Researcher: The target is a universal stress protein from Paracoccaceae, possibly a single domain of it: MKHILCCVDGSEHADIALRAAIQLSAKLSADLSLLVVNVSFGRSPRGPQALIWTNDEAQAILDKACDVVARNGQKPALAGITVAREASTGIIDHALEHDIDAIVIGTGDKRGMSRLFLGSVAMDVANRAPCTVIVAR

The starting design is a 67-residue minibinder: NREELERIFELMERYFDRVREYYYNRLRELGNNVEDPEDYRALRSEFKDLLQAMRRIFRRIERMLFQ

Here is the predicted structure of the unmutated complex.
């Protein structure tokens, strides 16, 4: 395991995942990269894509995660924002594009039941990804 | 016309979703701890190139739709 991707979204669940990714990267001497997936919705071919975050909001989420990594004495190998209609394919495509060996993701669910069940994004990534997936609690 | 471009965009999205699933499945088959790493890397590189090409095509169609 040489390159870990941590996906962040500003939630407490993503913060837990980030701390786990920092510990793993340090212990394994692996590179750590950060990703924000700005999910698009609406009828993309008929008009401008609507995104769940503005550019400034997505950048603030990424900057906060970078600050946490820096405060732990590390620097991300990559830190980026991508747009995707599905968070899971956005994450997996990014991981394959940048030769990621493991994806660290939280259990976040915006509907408030996430502590008992995996969120849909984490479940989709774990089922579909062709690399190691670590779901942090 | 606009309706034709929208239809082409939707068909290409569905086609690429199937291509994506093919590559995810094949890479999972190759990607366990005992698989040949050369075959895995070659297939991943192939998908990476395809992904970049498809993104360029989708961007071009989107620009044509929003002129």
């Amino acid at each position: 395991m040489k390159h870990i991707l941590c996906c962040v979204d500003g939630s407490e669940h993503a913060d837990i995942a980030l701390r786990a990714a920092i510990q793993l990267s340090a212990k394994l001497s692996a590179d750590l990269s950060l990703l924000v997936v700005n999910v698009s919705f609406g009828r993309s071919p008929r008009g401008p894509q609507a995104l769940i975050w503005t550019n400034d909001e997505a950048q603030a989420i990424l900057d906060k995660a970078c600050d946490v990594v820096a405060r732990n004495g590390q620097k991300p190998a990559l830190a980026g924002i991508t747009v995707a209609r599905e968070a899971s394919t956005g994450i997996i495509d990014h991981a394959l594009e940048h030769d990621i060996d493991a994806i660290v993701i939280g259990t976040g669910d915006k509907r408030g039941m996430s502590r008992l069940f995996l969120g849909s994004v984490a479940m989709d990534v774990a089922n579909r990804a062709p690399c190691t997936v670590i779901v942090a609690r | 016309n606009r309706e034709e471009l929208e239809r082409i965009f939707e068909l290409m999205e569905r086609y690429f979703d199937r291509v994506r699933e093919y590559y995810y499945n094949r890479l999972r088959e190759l990607g366990n701890n005992v698989e040949d790493p050369e075959d895995y890397r070659a297939l991943r590189s192939e998908f990476k190139d395809l992904l970049q090409a498809m993104r360029r095509i989708f961007r071009r169609i989107e620009r044509m739709l929003f002129q």

Where do the two meet?

Modeller: Every structure and every effect on binding described here comes from computation, not experiment. The binder's two helices lie against a target helix carrying T89, I92, D93, L96 and E97, with D99 in the following loop, so the surface mixes hydrophobic and acidic side chains. The binder also reaches target R128 to P130, R85, and a stretch around P45 and R46. Each variant is compared with the incumbent, the best design so far.

Researcher: Take R to D at position 44 and E to K at position 62, both in the binder's second helix. R44 rests on target L96 and forms a salt bridge with D99, while E62 only grazes target S44 and Q49. Is this variant predicted to bind more tightly?

Modeller: No, predicted binding is far weaker, and the binder cannot be placed reliably. Aspartate at 44 probably repels target D99 where arginine attracted it, though the two substitutions are not tested apart.

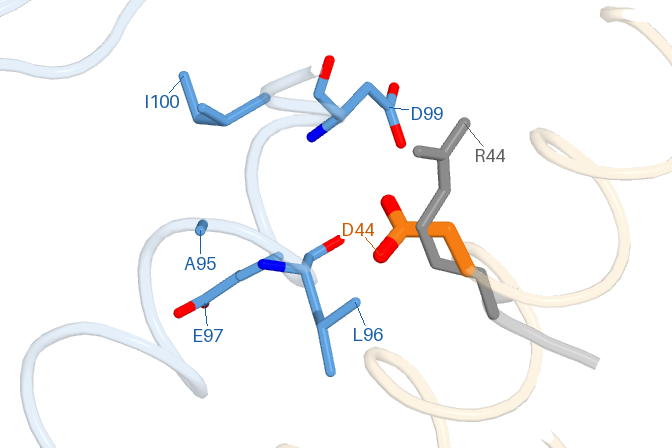
R to D at position 44, overlaid on the earlier pose near target L96 and D99, with the old side chain gray, the new one orange and target residues blue. Here and below, any dashes link polar atoms that lie close in one sampled model; the description keeps to bonds found in a majority of the models.

Researcher: In the first helix, R20 lies against target T89 and pairs with D93. Binder R28 hydrogen-bonds to the backbone of target R128 and runs along R128 to P130. Classify R to H at position 20 with R to D at position 28: enhancing, neutral or detrimental for modelled affinity?

Modeller: Strongly detrimental in the prediction, with no dependable pose. Histidine is shorter and mostly uncharged, and aspartate brings a short acid where a long base lay, so either could remove an anchor.

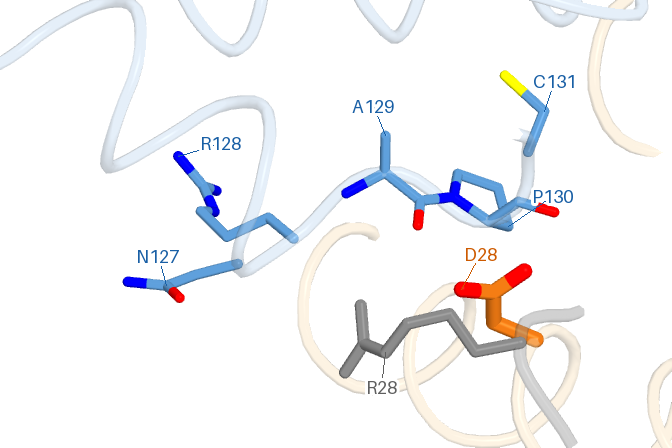
R to D at position 28, overlaid on the earlier pose beside target R128, A129 and P130.

Researcher: Consider R to K at position 44 and F to Y at position 47. R44 contacts target L96 and D99, and F47, a turn along the helix, sits on target D93 and L96. True or false: the pair would cost some predicted binding.

Modeller: False; it gains predicted binding and becomes the incumbent. K44 keeps both of arginine's partners, while Y47 keeps the ring's packing and adds a hydrogen bond to target D93. Binder F9 and L65 lose contact with target P45. The new hydroxyl is a plausible source of the gain, but lysine may contribute too.

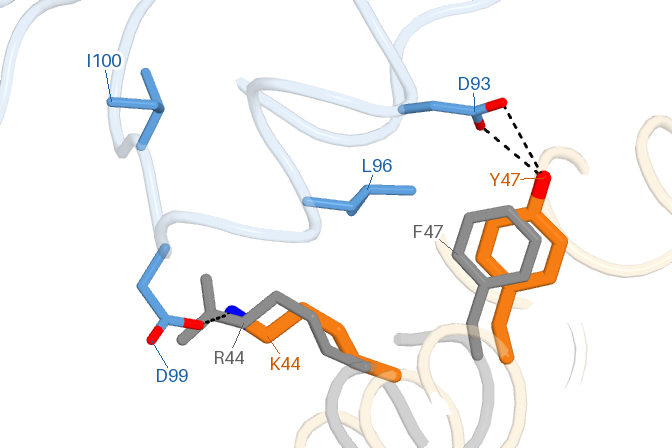
R to K at position 44 and F to Y at position 47, with target D93, L96 and D99.

Researcher: In the incumbent's first helix, E6 leans on target P45 and G31 has no lasting contact. What do E to V at position 6 and G to F at position 31 do to the computed strength of the complex?

Modeller: They are predicted to strengthen it, and both carry forward alongside K44 and Y47. V6 packs against target P45 and R46, and F31 covers target P130 and C131. Binder F9 and L65 also meet target P45 again. Added nonpolar contact probably helps, though neither substitution can take sole credit.

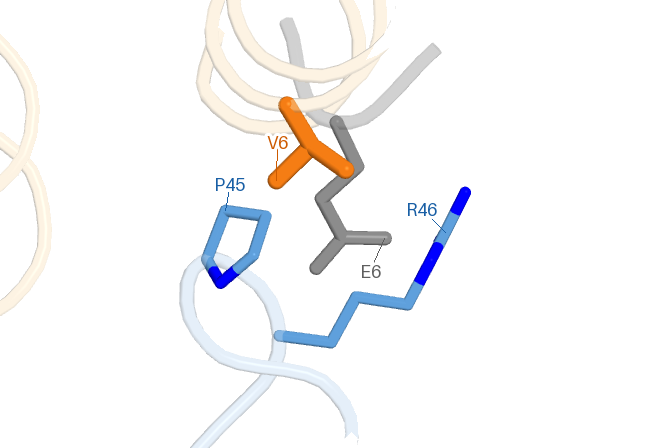
E to V at position 6, with target P45 and R46.

Researcher: Binder E21 forms a salt bridge with target R128, and E62 has no steady partner. Quick check on E to D at position 21 with E to Y at position 62: gain, loss or wash?

Modeller: A predicted wash, so the incumbent stays. D21 still reaches target R128, suggesting that the shorter acid suffices. Y62 merely brushes target S44 and G47 to Q49.

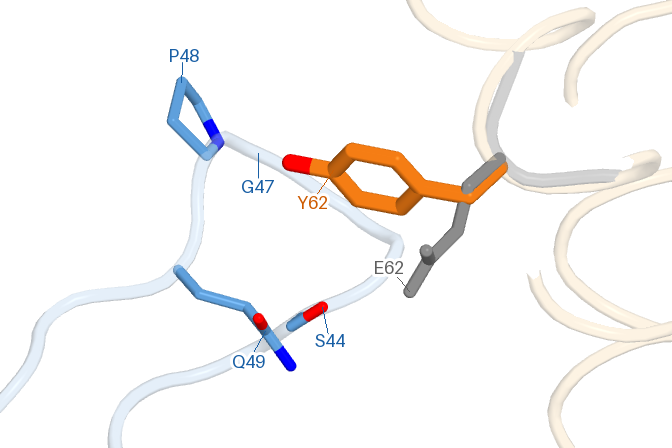
E to Y at position 62, with target S44, G47, P48 and Q49.

Researcher: Near the binder's ends, R2 skims target P45 and R46, and L65 rests on that same proline. Do R to S at position 2 and L to I at position 65 weaken the modelled interaction?

Modeller: No, it is predicted to be essentially unaffected, and neither is kept. S2 makes no stable contact, while I65 holds on to target P45. Apparently the arginine adds little and either hydrophobic isomer serves.

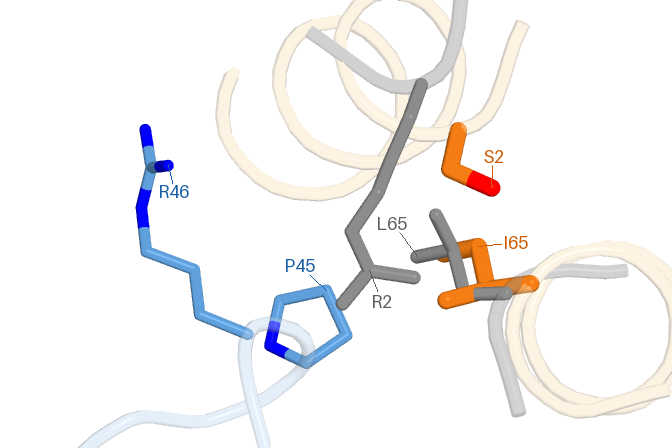
L to I at position 65 and R to S at position 2, with target P45 and R46.

Researcher: Now R to Q at position 20 and E to I at position 21. The old residues form salt bridges with target D93 and R128 respectively. Is tighter binding expected?

Modeller: No, computed binding is much weaker, and no trustworthy arrangement emerges. Neither replacement is charged, so losing one or both bridges is the likely cause.

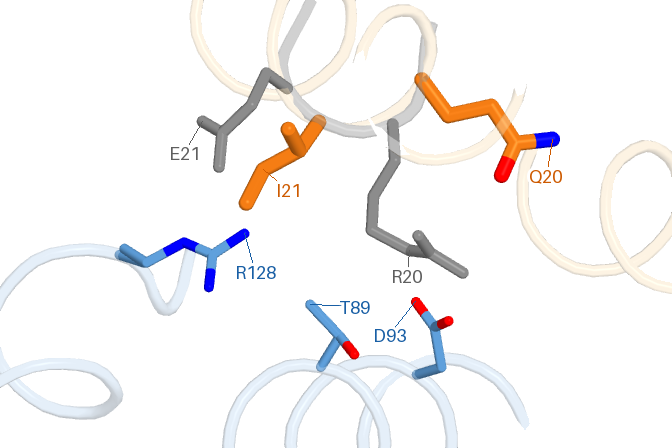
E to I at position 21 and R to Q at position 20, overlaid on the earlier pose near target T89, D93 and R128.

Researcher: Late in the second helix, R59 has no regular partner and F66 lies across target P45, R46 and G47. How would you classify R to A at position 59 with F to N at position 66?

Modeller: Neutral for predicted affinity, leaving the incumbent in place. Neither new residue holds a target contact. The phenylalanine's packing therefore seems dispensable: touching the target need not mean contributing much.

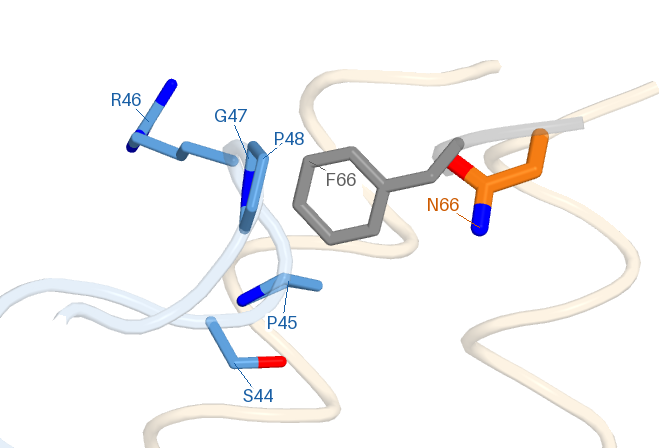
F to N at position 66, with target P45, R46 and G47.

Researcher: Binder F31 covers target P130 and C131, and binder K44 meets target L96 and D99. True or false: F to V at position 31 with K to I at position 44 sacrifices predicted binding.

Modeller: True, the predicted loss is large, and the binder's position becomes uncertain. Isoleucine cannot form the salt bridge to target D99, and valine may be too short to replace the ring. Their shares of the damage are unknown.

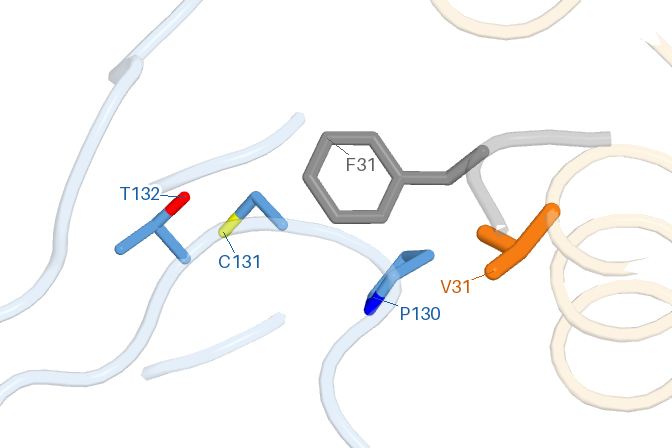
F to V at position 31, overlaid on the earlier pose by target P130, C131 and T132.

Researcher: Binder R20 and Y47 both engage target D93, by salt bridge and hydrogen bond respectively. What happens to the complex with R to H at position 20 and Y to N at position 47?

Modeller: It is predicted to weaken greatly, with no reliable pose to inspect. Both helices probably lose their hold on target D93, and asparagine lacks a ring to lay over target L96.

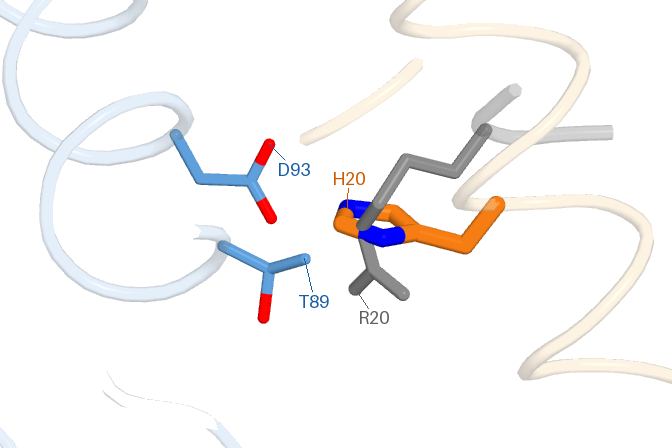
R to H at position 20, overlaid on the earlier pose with target T89 and D93.

Researcher: In the first helix, L27 touches target L96 and P130, and its neighbour R28 bonds to the backbone of target R128. L to A at position 27 with R to K at position 28: gain, loss or wash?

Modeller: A heavy predicted loss, without a convincing placement. Alanine likely leaves a hydrophobic gap. Lysine preserves charge but may not reproduce the hydrogen bonding and flat packing surface of arginine, so it cannot be assumed harmless.

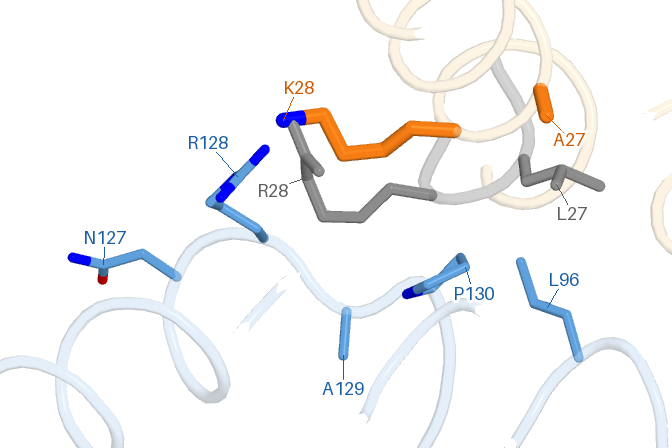
R to K at position 28 and L to A at position 27, overlaid on the earlier pose near target L96, R128 and P130.

Researcher: Binder V6 and F66 both sit against target P45 and R46. Do V to I at position 6 and F to H at position 66 weaken the computed interaction?

Modeller: No, predicted binding hardly moves, and the incumbent stands. I6 keeps valine's contacts, H66 just grazes target S44, and binder E3 gains a salt bridge with target R46. This region appears to accept several arrangements.

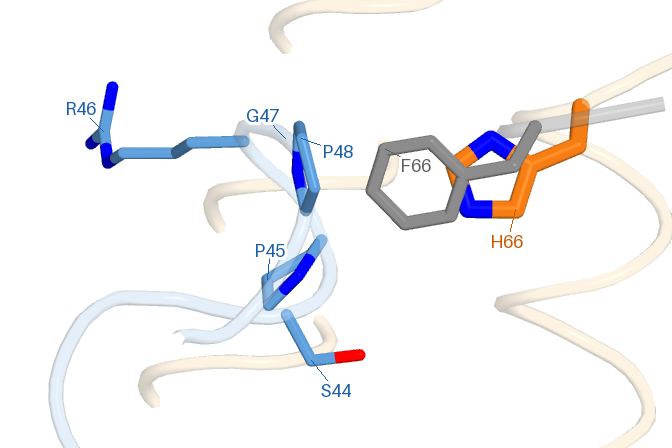
F to H at position 66, with target S44 through P48.

Researcher: Take E to T at position 62 and F to M at position 66. E62 has no settled contact, while F66 spans target P45 to G47. Is this variant modelled as binding more tightly?

Modeller: No, modelled binding is essentially unchanged, and it is not adopted. Neither T62 nor M66 engages the target consistently, again suggesting that the ring at 66 is optional.

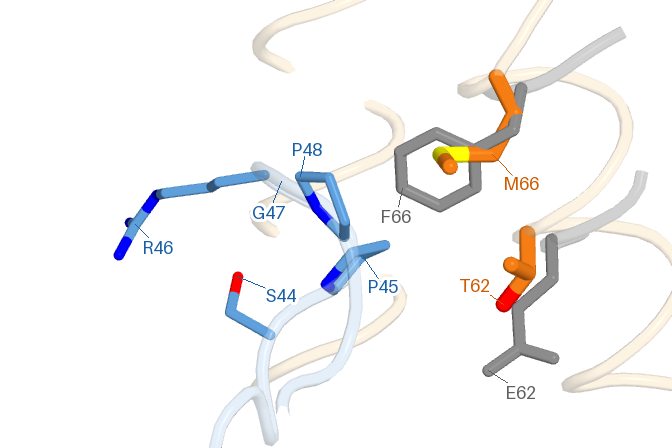
F to M at position 66 and E to T at position 62, with target S44 through P48.

Researcher: Binder F9, in the first helix, contacts target P45, and binder R20 contacts target T89 and D93. Are F to N at position 9 and R to M at position 20 together enhancing, neutral or detrimental?

Modeller: Severely detrimental to predicted affinity. The binder adopts a different pose, where N9 has no firm contact and M20 only brushes target F41. Methionine is long but uncharged, so losing the bridge to target D93 may release the original pose. Removing the ring at 9 could also matter.

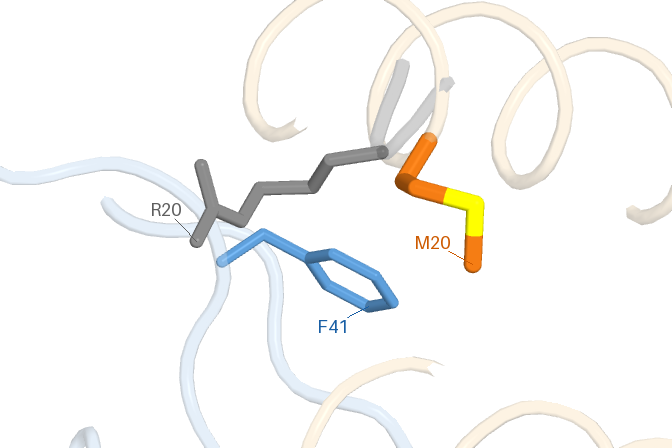
R to M at position 20 near target F41, with the old binder overlaid on the new pose.

Researcher: Next are V to M at position 6 and L to K at position 51. V6 meets target P45 and R46, and L51, in the second helix, lies on target D93 and E97. True or false: some predicted binding is lost.

Modeller: True, predicted binding drops. M6 barely reaches target S44 and P45, and K51 only skims the two acids. Binder K48 also loses its contacts with target L96, E97 and D99. Lysine looks suited to an acidic patch, but leucine's packing may be what seats this helix, although the methionine could share the blame.

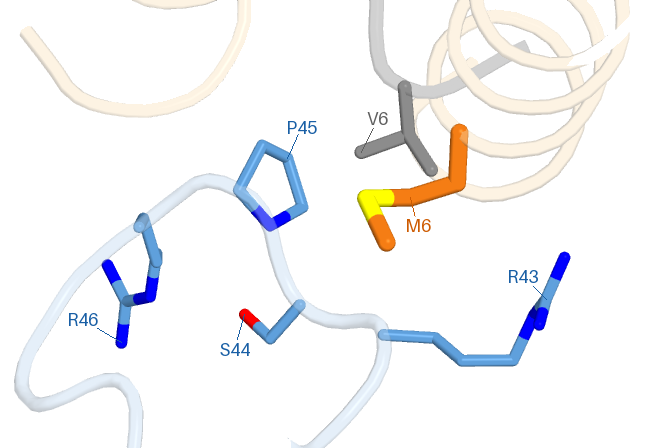
V to M at position 6, with target R43 through R46.

Researcher: Binder E10 pairs with target R43. Binder K48 lies along target L96 and E97 and bridges to D99. What do E to D at position 10 and K to F at position 48 do to the complex?

Modeller: They weaken it sharply in the prediction, leaving no credible pose. Phenylalanine would put an uncharged, bulky ring beside the target's acids, and the shorter aspartate might miss target R43.

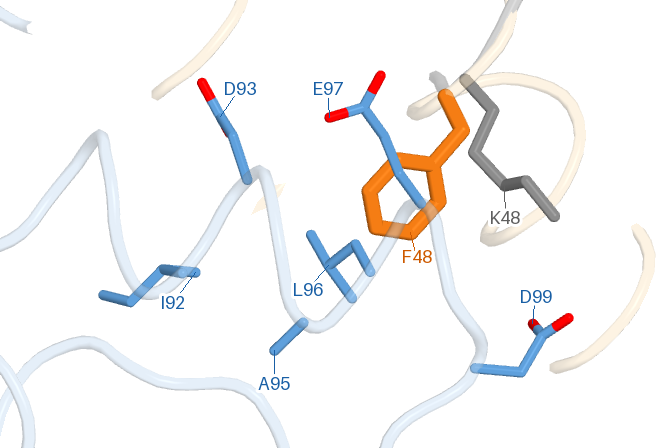
K to F at position 48, overlaid on the earlier pose near target L96, E97 and D99.

Researcher: A quick check on E to D at position 62 and L to V at position 65, where E62 lacks a steady partner and L65 touches target P45. Gain, loss or wash?

Modeller: A computed wash, so neither carries forward. D62 gains a salt bridge with target R43, but V65 scarcely reaches target P45. Binder F66 trades target G47 for R43, and binder R2 comes near the like charge of target R46. Small gains and losses may cancel.

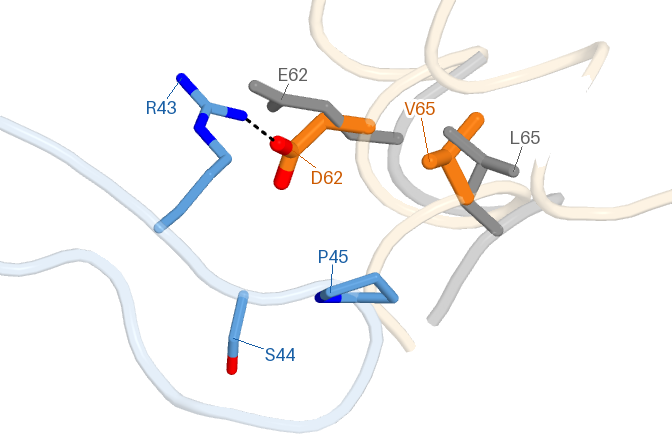
E to D at position 62 and L to V at position 65, with target R43, S44 and P45.

Researcher: Binder F9 rests on target P45, and binder F31 on target P130 and C131. Do F to I at position 9 and F to M at position 31 weaken the predicted interaction?

Modeller: No, it is expected to stay about level, and the incumbent remains. M31 keeps both contacts, suggesting that a long nonpolar chain can stand in for the ring. I9 shifts to target R43, which also gains salt bridges from binder E13 and E62, while binder R2 settles against target P45.

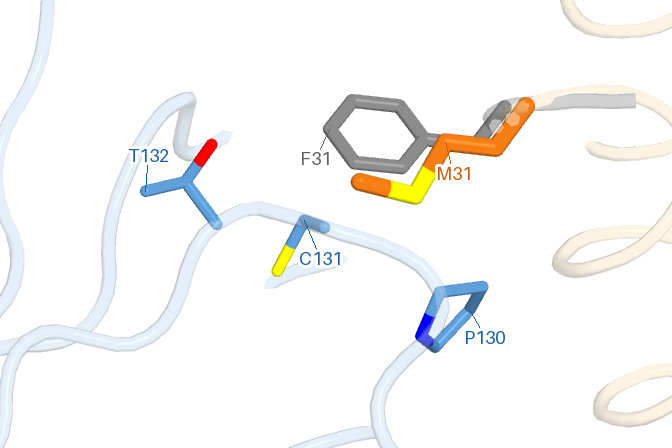
F to M at position 31, with target P130, C131 and T132.

Researcher: Consider R to Q at position 2 and Y to R at position 24. R2 lightly touches target P45 and R46. Y24, in the first helix, nestles against target I92, L96 and R128 and hydrogen-bonds to D93. Is binding predicted to tighten?

Modeller: No, it is predicted to be far weaker. Q2 has no persistent contact. R24 keeps only the packing on target I92 and brings its positive charge close to target R128. Since serine is tolerated at position 2, lost tyrosine contacts and charge repulsion are the likelier explanation.

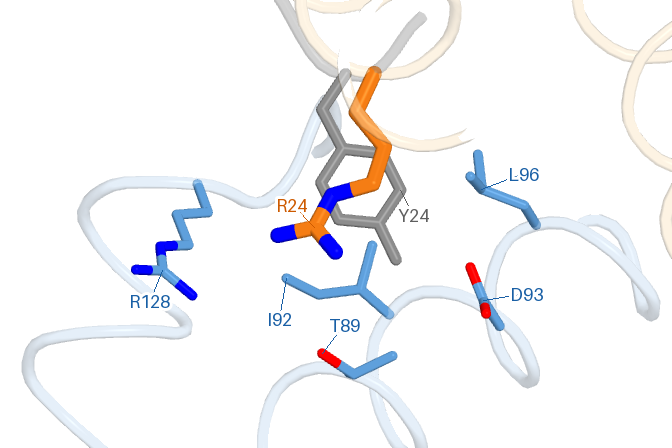
Y to R at position 24, with target I92, D93, L96 and R128.

Researcher: Which design comes out best overall?

Modeller: The one with E to V at position 6, G to F at position 31, R to K at position 44 and F to Y at position 47. It has a confidently modelled interface and is predicted to bind better than the start: NREELVRIFELMERYFDRVREYYYNRLRELFNNVEDPEDYRALKSEYKDLLQAMRRIFRRIERMLFQ

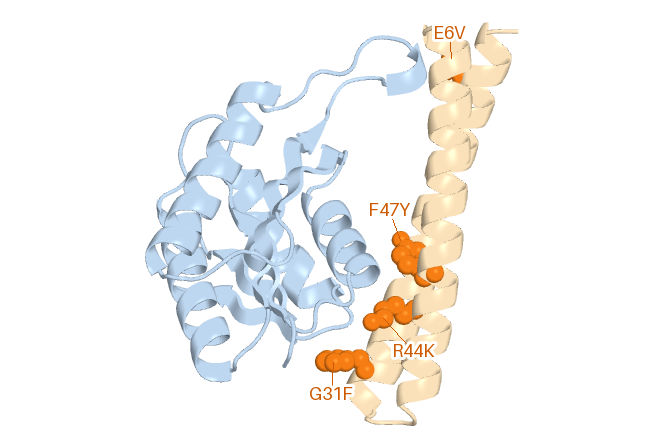
The whole final complex, with the target pale blue, the binder pale orange and the side chains that differ from the start as orange spheres.

Researcher: What does this target want from a binder?

Modeller: The predictions favor long, positively charged side chains facing the target's acids: arginine at binder position 20 for D93, and lysine or arginine at 44 and lysine at 48 for D99. Beside them, they favor tyrosines at 24 and 47, which cover target L96 while hydrogen-bonding to D93, and leucines at 27 and 51 for packing. Along target R128 to C131, they favor an acid of either length at binder position 21, arginine at 28, and a large nonpolar residue such as phenylalanine or methionine at 31.

The region around target P45 is more forgiving. Valine or isoleucine suits binder position 6, and positions 2, 62, 65 and 66 accept several replacements. Because the substitutions come in pairs, these preferences are inferences, but the predictions argue against removing or reversing the central charges, shrinking the side chains over target L96 and P130, or putting a positive charge in place of the packing residues at binder positions 24 and 51.